Target, a UVR domain-containing protein from Verrucomicrobiota: MKSAYELAMERMGEDGGSKPLTDVQKEKIAQVDSKYRAKIAERKIFLDKSLSEAIEKQDLEEAEKIRHQLADETVRLEEKAETEKEKVRNS

Starting nanobody, numbered sequentially along the chain: QVQLQESGGGLVQPGGSLRLSCAASGSIDDADDAGWYRQAPGKQREPVAISYSNGLTAYAEPVKGRFTISRDNAQNKVYLQMNSLKPEDTAVYYCWLWQGENLKDSWGQGTQVTVSS

Predicted complex (target, then binder):
């Protein structure tokens, strides 16, 4: 059974240098993650159709162009998610 | 992530052959795409040959009929057989892996292939 001290330290921080997140902040961060995972999933579904068509035609250049687009959009959406989460952490 | 290491590069005369091998530090999943890119001096990195997870392969136009990609997922290996090599094939060749579930690629360090008299 964890002591009251150990429970308090777990609440205070997993990152070793920041104040602990409140329950409200944790919920908002989870909502941001869910929002951006859904956006990434929507883009993947749309682009995967075009990618599959290019692969079936063995069109290497087009397939890799679409793959690069998907990777770039995913990175941009992940960056936006981190930016929104950081705003929550700093509120 | 998966680390990739190429081998089999070197110096070869025009018309010769080389077999490149790529070893992955982690598992290559049946759902992954795997292949080879190359970068010649002063040029951008370009795809050469890709083995897609659906079983199809595709080749860049300049290498069709001369290069053959194969993969051995059980041994976490990808191969590129290069026949009828030309000076234009001179480049650093990079092993490449795409993990579609993670939307991530991995790159090897590259192996030099030089085709010269």
């Amino acid at each position: 059974m964890k002591s009251a001290y150990e429970l308090a330290m777990e609440r205070m921080g997993e990152d070793g240098g920041s104040k602990p997140l409140t329950d409200v902040q944790k919920e908002k961060i989870a909502q941001v993650d869910s929002k951006y995972r859904a956006k990434i999933a929507e883009r993947k579904i749309f682009l995967d159709k075009s990618l599959s068509e290019a692969i079936e035609k063995q069109d290497l250049e087009e397939a890799e162009k679409i793959r690069h687009q998907l990777a770039d959009e995913t990175v941009r959406l992940e960056e936006k998610a981190e930016t929104e989460k950081e705003k929550v952490r700093n509120s | 992530q998966v680390q990739l290491q190429e081998s089999g590069g070197g110096l070869v005369q025009p018309g010769g052959s080389l077999r490149l091998s790529c070893a992955a530090s982690g598992s290559i999943d049946d759902a992954d795409d795997a292949g080879w890119y190359r970068q010649a001096p002063g040029k951008q990195r370009e795809p050469v040959a890709i083995s897609y997870s659906n079983g199809l392969t595709a080749y860049a136009e300049p290498v069709k009929g001369r290069f053959t990609i194969s993969r051995d997922n059980a041994q976490n290996k990808v191969y590129l057989q290069m026949n009828s090599l030309k000076p234009e094939d001179t480049a650093v060749y990079y092993c490449w892996l795409w993990q579609g579930e993670n939307l991530k690629d991995s790159w090897g360090q590259g192996t030099q292939v030089t085709v010269s008299s």

All structures and outcomes here come from computer prediction, and none has been measured in the laboratory.

## Mutant 1: Leu56Ser

The nanobody's Leu56, in CDR2, rests against the target's Ile55 and Glu56. Swapping it for serine reduces predicted binding. Ser56 only grazes Ile55, and two nearby hydrogen bonds disappear: binder Asn54 to target Glu56, and binder Thr57 to target Gln58. New packing by the binder's Tyr37 does not compensate. A small polar side chain probably leaves too much of the hydrophobic Ile55 uncovered, so Leu56 stays.

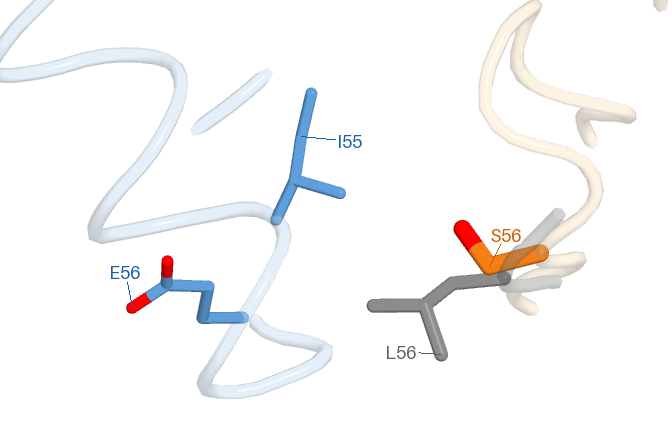
Leu56Ser, with the old side chain in gray, the new one in orange and the target's Ile55 and Glu56 in blue. In every panel, a dashed line is a polar contact in that particular model; only those that persist from model to model count as bonds in the text.

## Mutant 2: Ile50Met

This swap replaces CDR2's Ile50, which packs against the target's Leu60 and Glu64. Predicted binding is essentially unchanged. Methionine touches the same two residues, suggesting that either a branched or a flexible hydrophobic side chain can fill this space. The parent sequence, meaning the best design so far, keeps isoleucine.

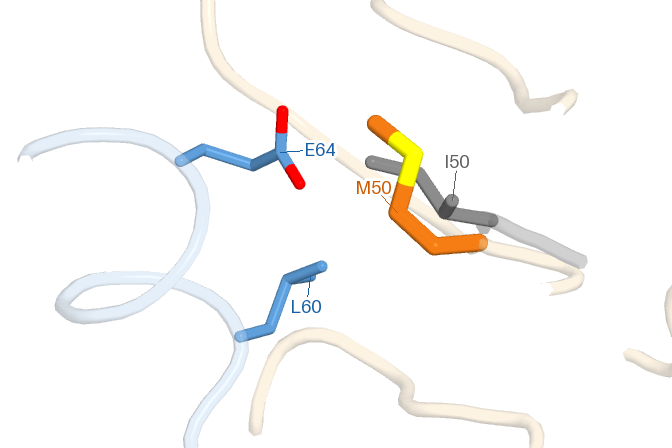
Ile50Met beside the target's Leu60 and Glu64.

## Mutant 3: Ala58Tyr and Trp98Glu

In the parent sequence, CDR2's Ala58 sits against the target's Gln58 and Leu60, while CDR3's Trp98 lies on the target's Arg67 and Ala71. The double mutant is predicted to bind far more weakly, and no reliable pose emerges from which to read contacts. Tyrosine may be too bulky at 58, or glutamate may be a poor substitute for a broad aromatic surface at 98. The two effects cannot be separated, and both swaps are dropped.

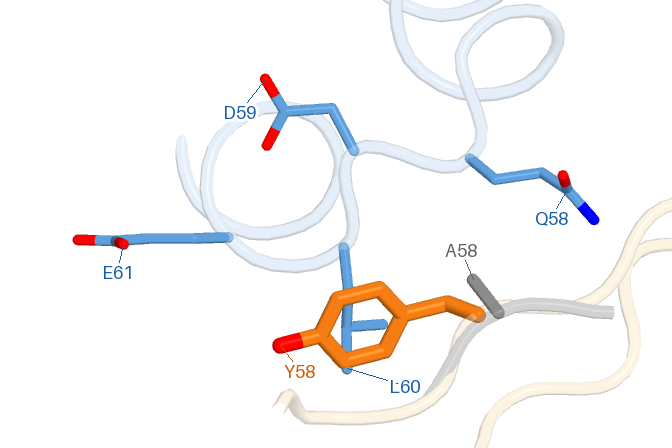
Ala58Tyr laid onto the parent's pose, near the target's Gln58, Asp59, Leu60 and Glu61.

## Mutant 4: Tyr59Met

The binder's Tyr59, also in CDR2, just brushes the target's Leu60. With methionine in its place, predicted binding stays about the same. The new contact is equally faint, so the aromatic ring seems to contribute little to the interface. The swap is not kept.

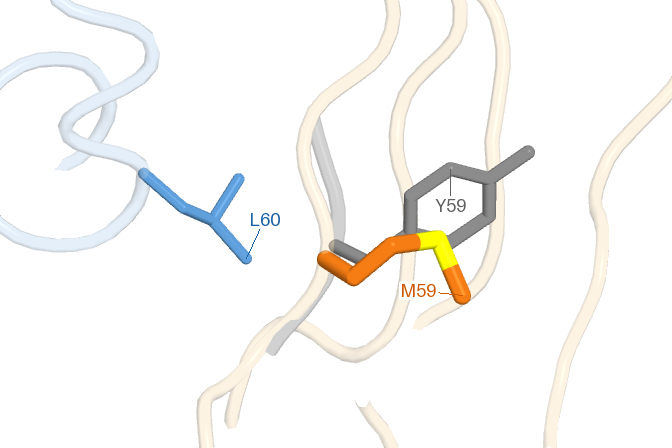
Tyr59Met near the target's Leu60.

## Mutant 5: Asp33Ser and Trp98Pro

Both swaps involve partners of the target's Arg67. CDR1's Asp33 packs against it and forms a salt bridge, and CDR3's Trp98 covers it along with Ala71. Together they are predicted to impair binding severely, leaving the binder's placement uncertain. Serine removes the negative charge, while proline removes the aromatic surface and restricts the backbone. Either could be responsible, and neither is carried forward.

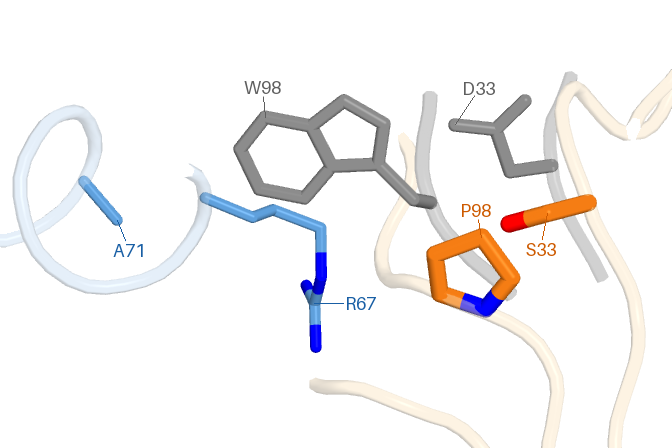
Asp33Ser and Trp98Pro, with the target's Arg67 and Ala71.

## Mutant 6: Asp33Tyr

Here the binder's Asp33, the salt-bridge partner of the target's Arg67, changes alone. Predicted binding is reduced. The pose shifts, and Tyr33 hydrogen-bonds to the target's Asp48 and packs against Leu51 and Ile55. Meanwhile, the binder's Asp32 ends up near the like-charged Asp48, and its Tyr52 and Asn54 lose their hydrogen bonds. The new contacts apparently cannot make up for the lost salt bridge and the disturbance around it, so aspartate remains.

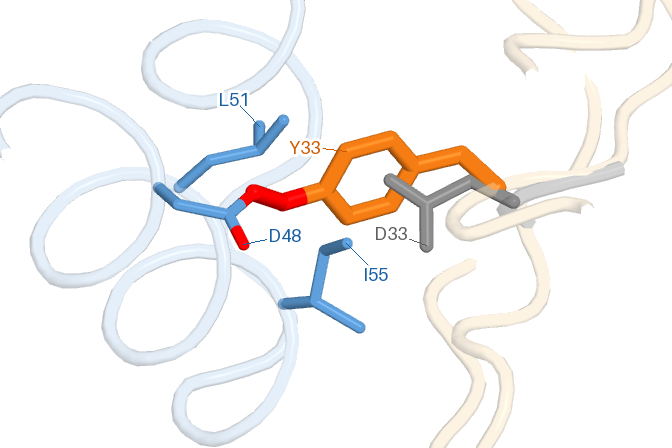
Asp33Tyr with the target's Asp48, Leu51 and Ile55, the old binder laid onto the new pose.

## Mutant 7: Asn54Tyr and Leu56Asn

In CDR2, Asn54 hydrogen-bonds to the target's Glu56, and Leu56 leans on that residue and Ile55. Predicted binding drops sharply when both are swapped, and the modelled complex is too uncertain to interpret. A polar residue at 56 may again deprive Ile55 of hydrophobic cover, as serine seemed to, but the bulky tyrosine at 54 could also be at fault. The parent sequence stands.

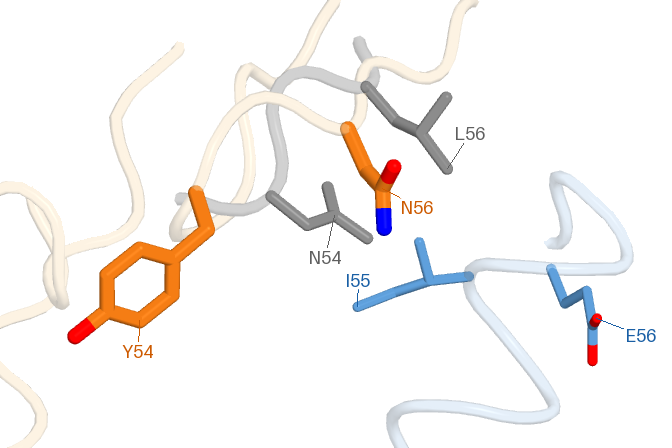
Asn54Tyr and Leu56Asn beside the target's Ile55 and Glu56.

## Mutant 8: Thr57Val

CDR2's Thr57 makes a backbone hydrogen bond to Gln58, in a loop of the target. The valine mutant is predicted to bind about as tightly as the parent sequence. The bond survives, as one would expect when it does not rely on the side chain. Elsewhere, the binder's Asp33 and Trp98 lose some packing at no evident cost. Threonine is retained.

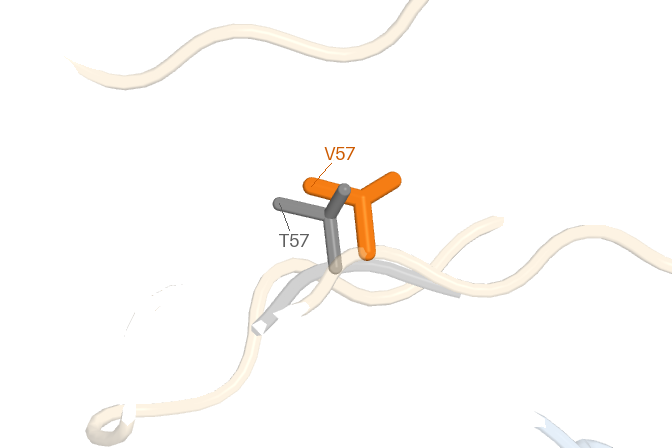
Thr57Val, with no target residue close enough to be drawn.

## Mutant 9: Tyr59Leu

Leucine now replaces the binder's Tyr59, which lies just within reach of the target's Leu60. Predicted binding is about level. Leu59 scarcely meets Leu60 either, so the position is probably too peripheral for the two leucines to pack usefully. The swap is set aside.

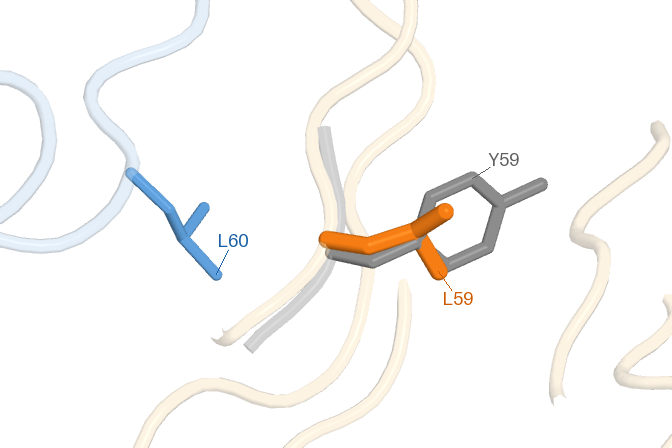
Tyr59Leu near the target's Leu60.

## Mutant 10: Tyr59Thr

This swap puts a small polar residue in place of the binder's Tyr59, at its glancing contact with the target's Leu60. It makes no real difference to predicted binding. Threonine keeps the same faint touch, suggesting that neither size nor polarity matters much here. The parent sequence keeps tyrosine.

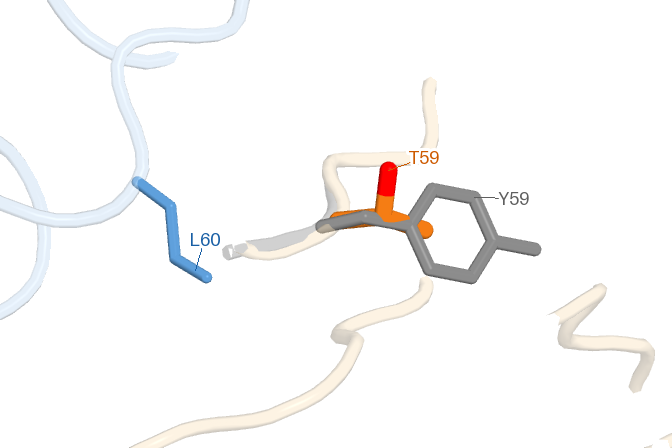
Tyr59Thr near the target's Leu60.

## Mutant 11: Tyr52Lys

CDR2's Tyr52 does two jobs, packing against the target's Ile55 and hydrogen-bonding to Glu64. The lysine mutant is predicted to bind more weakly. Lys52 still reaches Ile55, but it loses the hydrogen bond and, despite its positive charge, forms no salt bridge with Glu64. The pose shifts, costing the binder's Asp33, Ile50 and Asn54 a contact each. Tyrosine stays, and its advantage is probably a rigid ring that holds the hydroxyl in position.

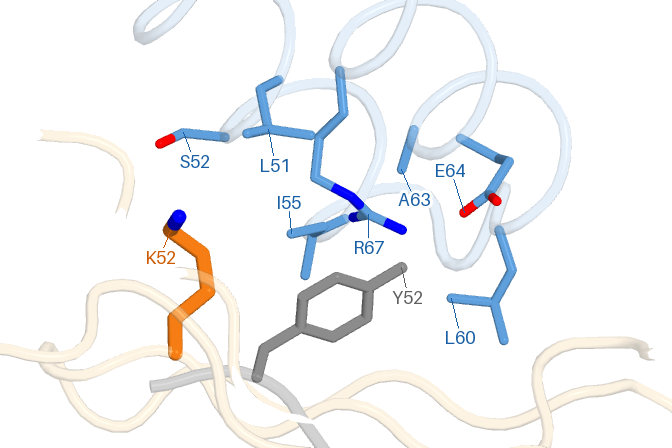
Tyr52Lys among target residues including Ile55, Leu60, Glu64 and Arg67.

## Mutant 12: Trp96Tyr

Trp96, in CDR3, packs against the target's Arg67. Swapping it for tyrosine is predicted to improve binding. Tyr96 keeps that contact and also reaches the target's His68, while the binder's framework Tyr37 gains packing on Glu64 and a hydrogen bond to His68. The smaller ring may let both tyrosines settle more closely against the helix. This mutant becomes the parent sequence.

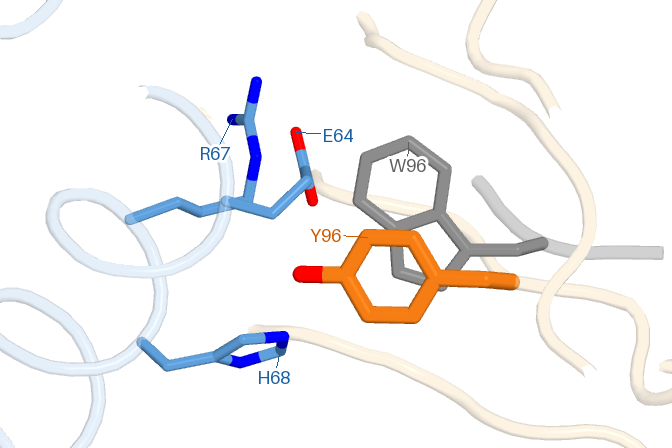
Trp96Tyr with the target's Glu64, Arg67 and His68.

## Mutant 13: Asp33Glu

The binder's Asp33 pairs with the target's Arg67, and this swap preserves its charge while adding one methylene group. Predicted binding is greatly reduced. With no dependable pose, contacts cannot explain why. Taken with the tyrosine mutant, the result suggests that the site needs a short reach as well as a negative charge. The parent sequence keeps Asp33.

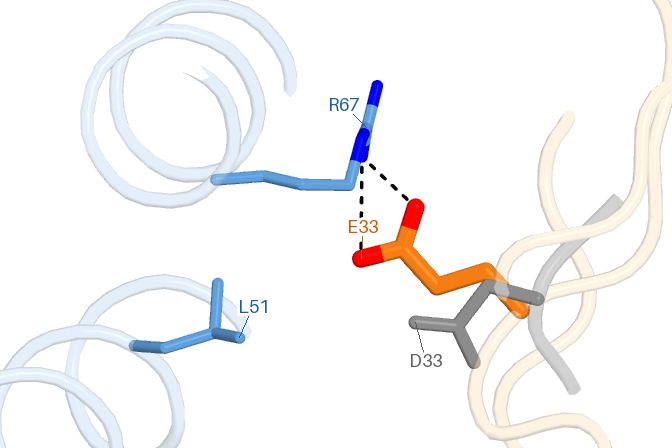
Asp33Glu with the target's Leu51 and Arg67.

## Mutant 14: Trp98Phe and Lys104Arg

Both swaps fall in CDR3, where Trp98 rests on the target's Arg67 and Ala71, and Lys104 forms a salt bridge with its Glu78. This mutant is predicted to bind more tightly. Phe98 keeps the tryptophan's contacts and adds the target's Leu70, while Arg104 keeps the salt bridge and also packs against Val75. The binder's Tyr37 and Tyr96 gain hydrogen bonds to Arg67, although its Ala58 slips off the target's Gln58.

Each swap preserves the original chemistry while apparently fitting the helix better. Since neither is tested alone, the credit belongs to the pair, and both enter the parent sequence.

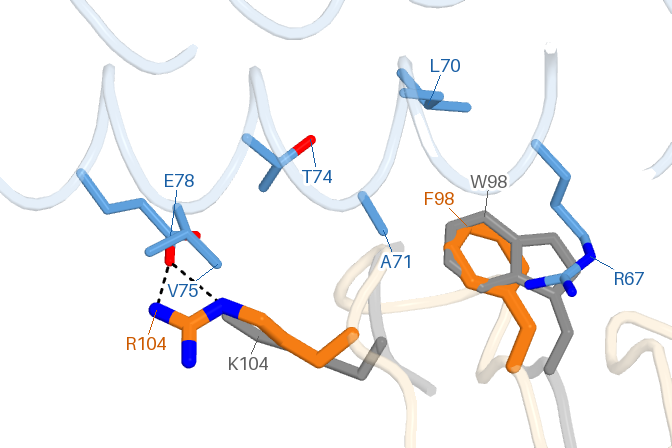
Trp98Phe and Lys104Arg along the target's Arg67, Leu70, Ala71, Thr74, Val75 and Glu78.

## Mutant 15: Tyr59Phe

In the current parent sequence, Tyr59 skims the target's Gln58 and Leu60. Removing its hydroxyl leaves predicted binding much as it was. Phe59 retains only the light contact with Leu60, again suggesting a position at the edge of the interface. The swap is not adopted.

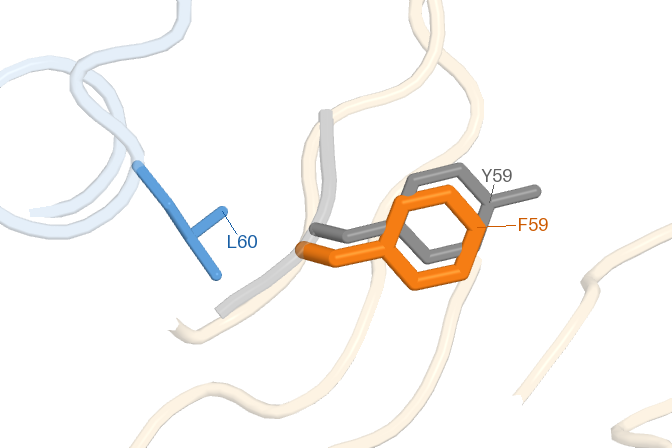
Tyr59Phe near the target's Leu60.

## Mutant 16: Ala58Leu

CDR2's Ala58 now packs only against the target's Leu60. With leucine in its place, predicted binding is improved. Leu58 spans the target's Ile55, Gln58 and Leu60, probably filling hydrophobic space that a methyl group leaves open. Elsewhere, the binder's Asp105 gains a hydrogen bond to His68, while its Tyr37 and Leu56 give up some contacts. The swap is carried forward.

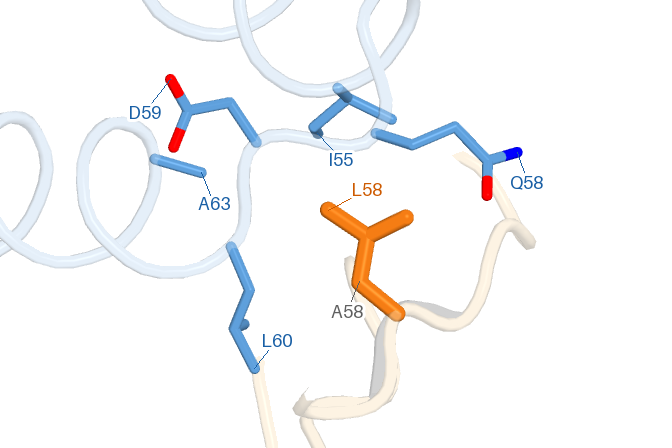
Ala58Leu with the target's Ile55, Gln58, Asp59, Leu60 and Ala63.

## What the predictions favor

The best design combines Ala58Leu, Trp96Tyr, Trp98Phe and Lys104Arg. It is predicted to bind far more tightly than the starting nanobody, and its interface is modelled with confidence.

Final sequence: QVQLQESGGGLVQPGGSLRLSCAASGSIDDADDAGWYRQAPGKQREPVAISYSNGLTLYAEPVKGRFTISRDNAQNKVYLQMNSLKPEDTAVYYCYLFQGENLRDSWGQGTQVTVSS

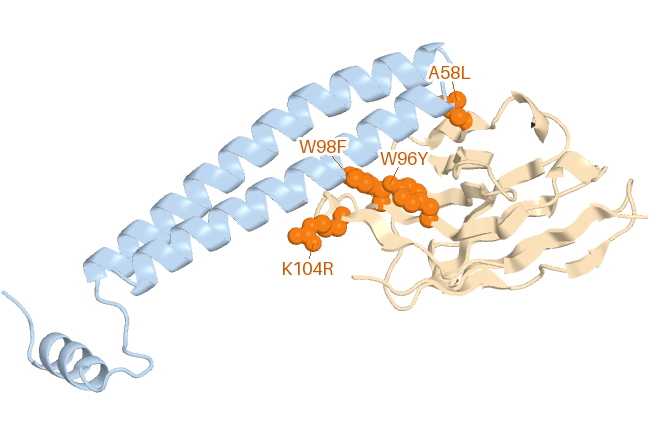
The whole final complex, with the target in pale blue, the binder in pale orange and the side chains that differ from the start as orange spheres.

Around the target's Ile55 and Leu60, the predictions favor hydrophobic cover from CDR2: leucine at binder positions 56 and 58, and isoleucine or methionine at 50. Tyrosine suits position 52, where it both packs and hydrogen-bonds to the target's Glu64, which framework Tyr37 and Pro47 also contact.

Along the target helix from Arg67 to Glu78, they favor aromatic packing flanked by salt bridges. The binder's Asp33 pairs with Arg67, Tyr96 lies against His68, and Phe98 covers Arg67, Leu70 and Ala71. Leu103, never varied, packs on the target's Lys44, Leu70 and Thr74. Arg104, favored together with Phe98, rests on Val75 and pairs with Glu78.

The swaps to avoid are glutamate or tyrosine at binder position 33, lysine at 52 and serine at 56. Glutamate or proline at 98, serine at 33, tyrosine at 54 or 58 and asparagine at 56 are also suspect, though each appears only in a double mutant. Position 59 tolerates every residue tried, and 57 accepts valine, but neither offers a predicted gain.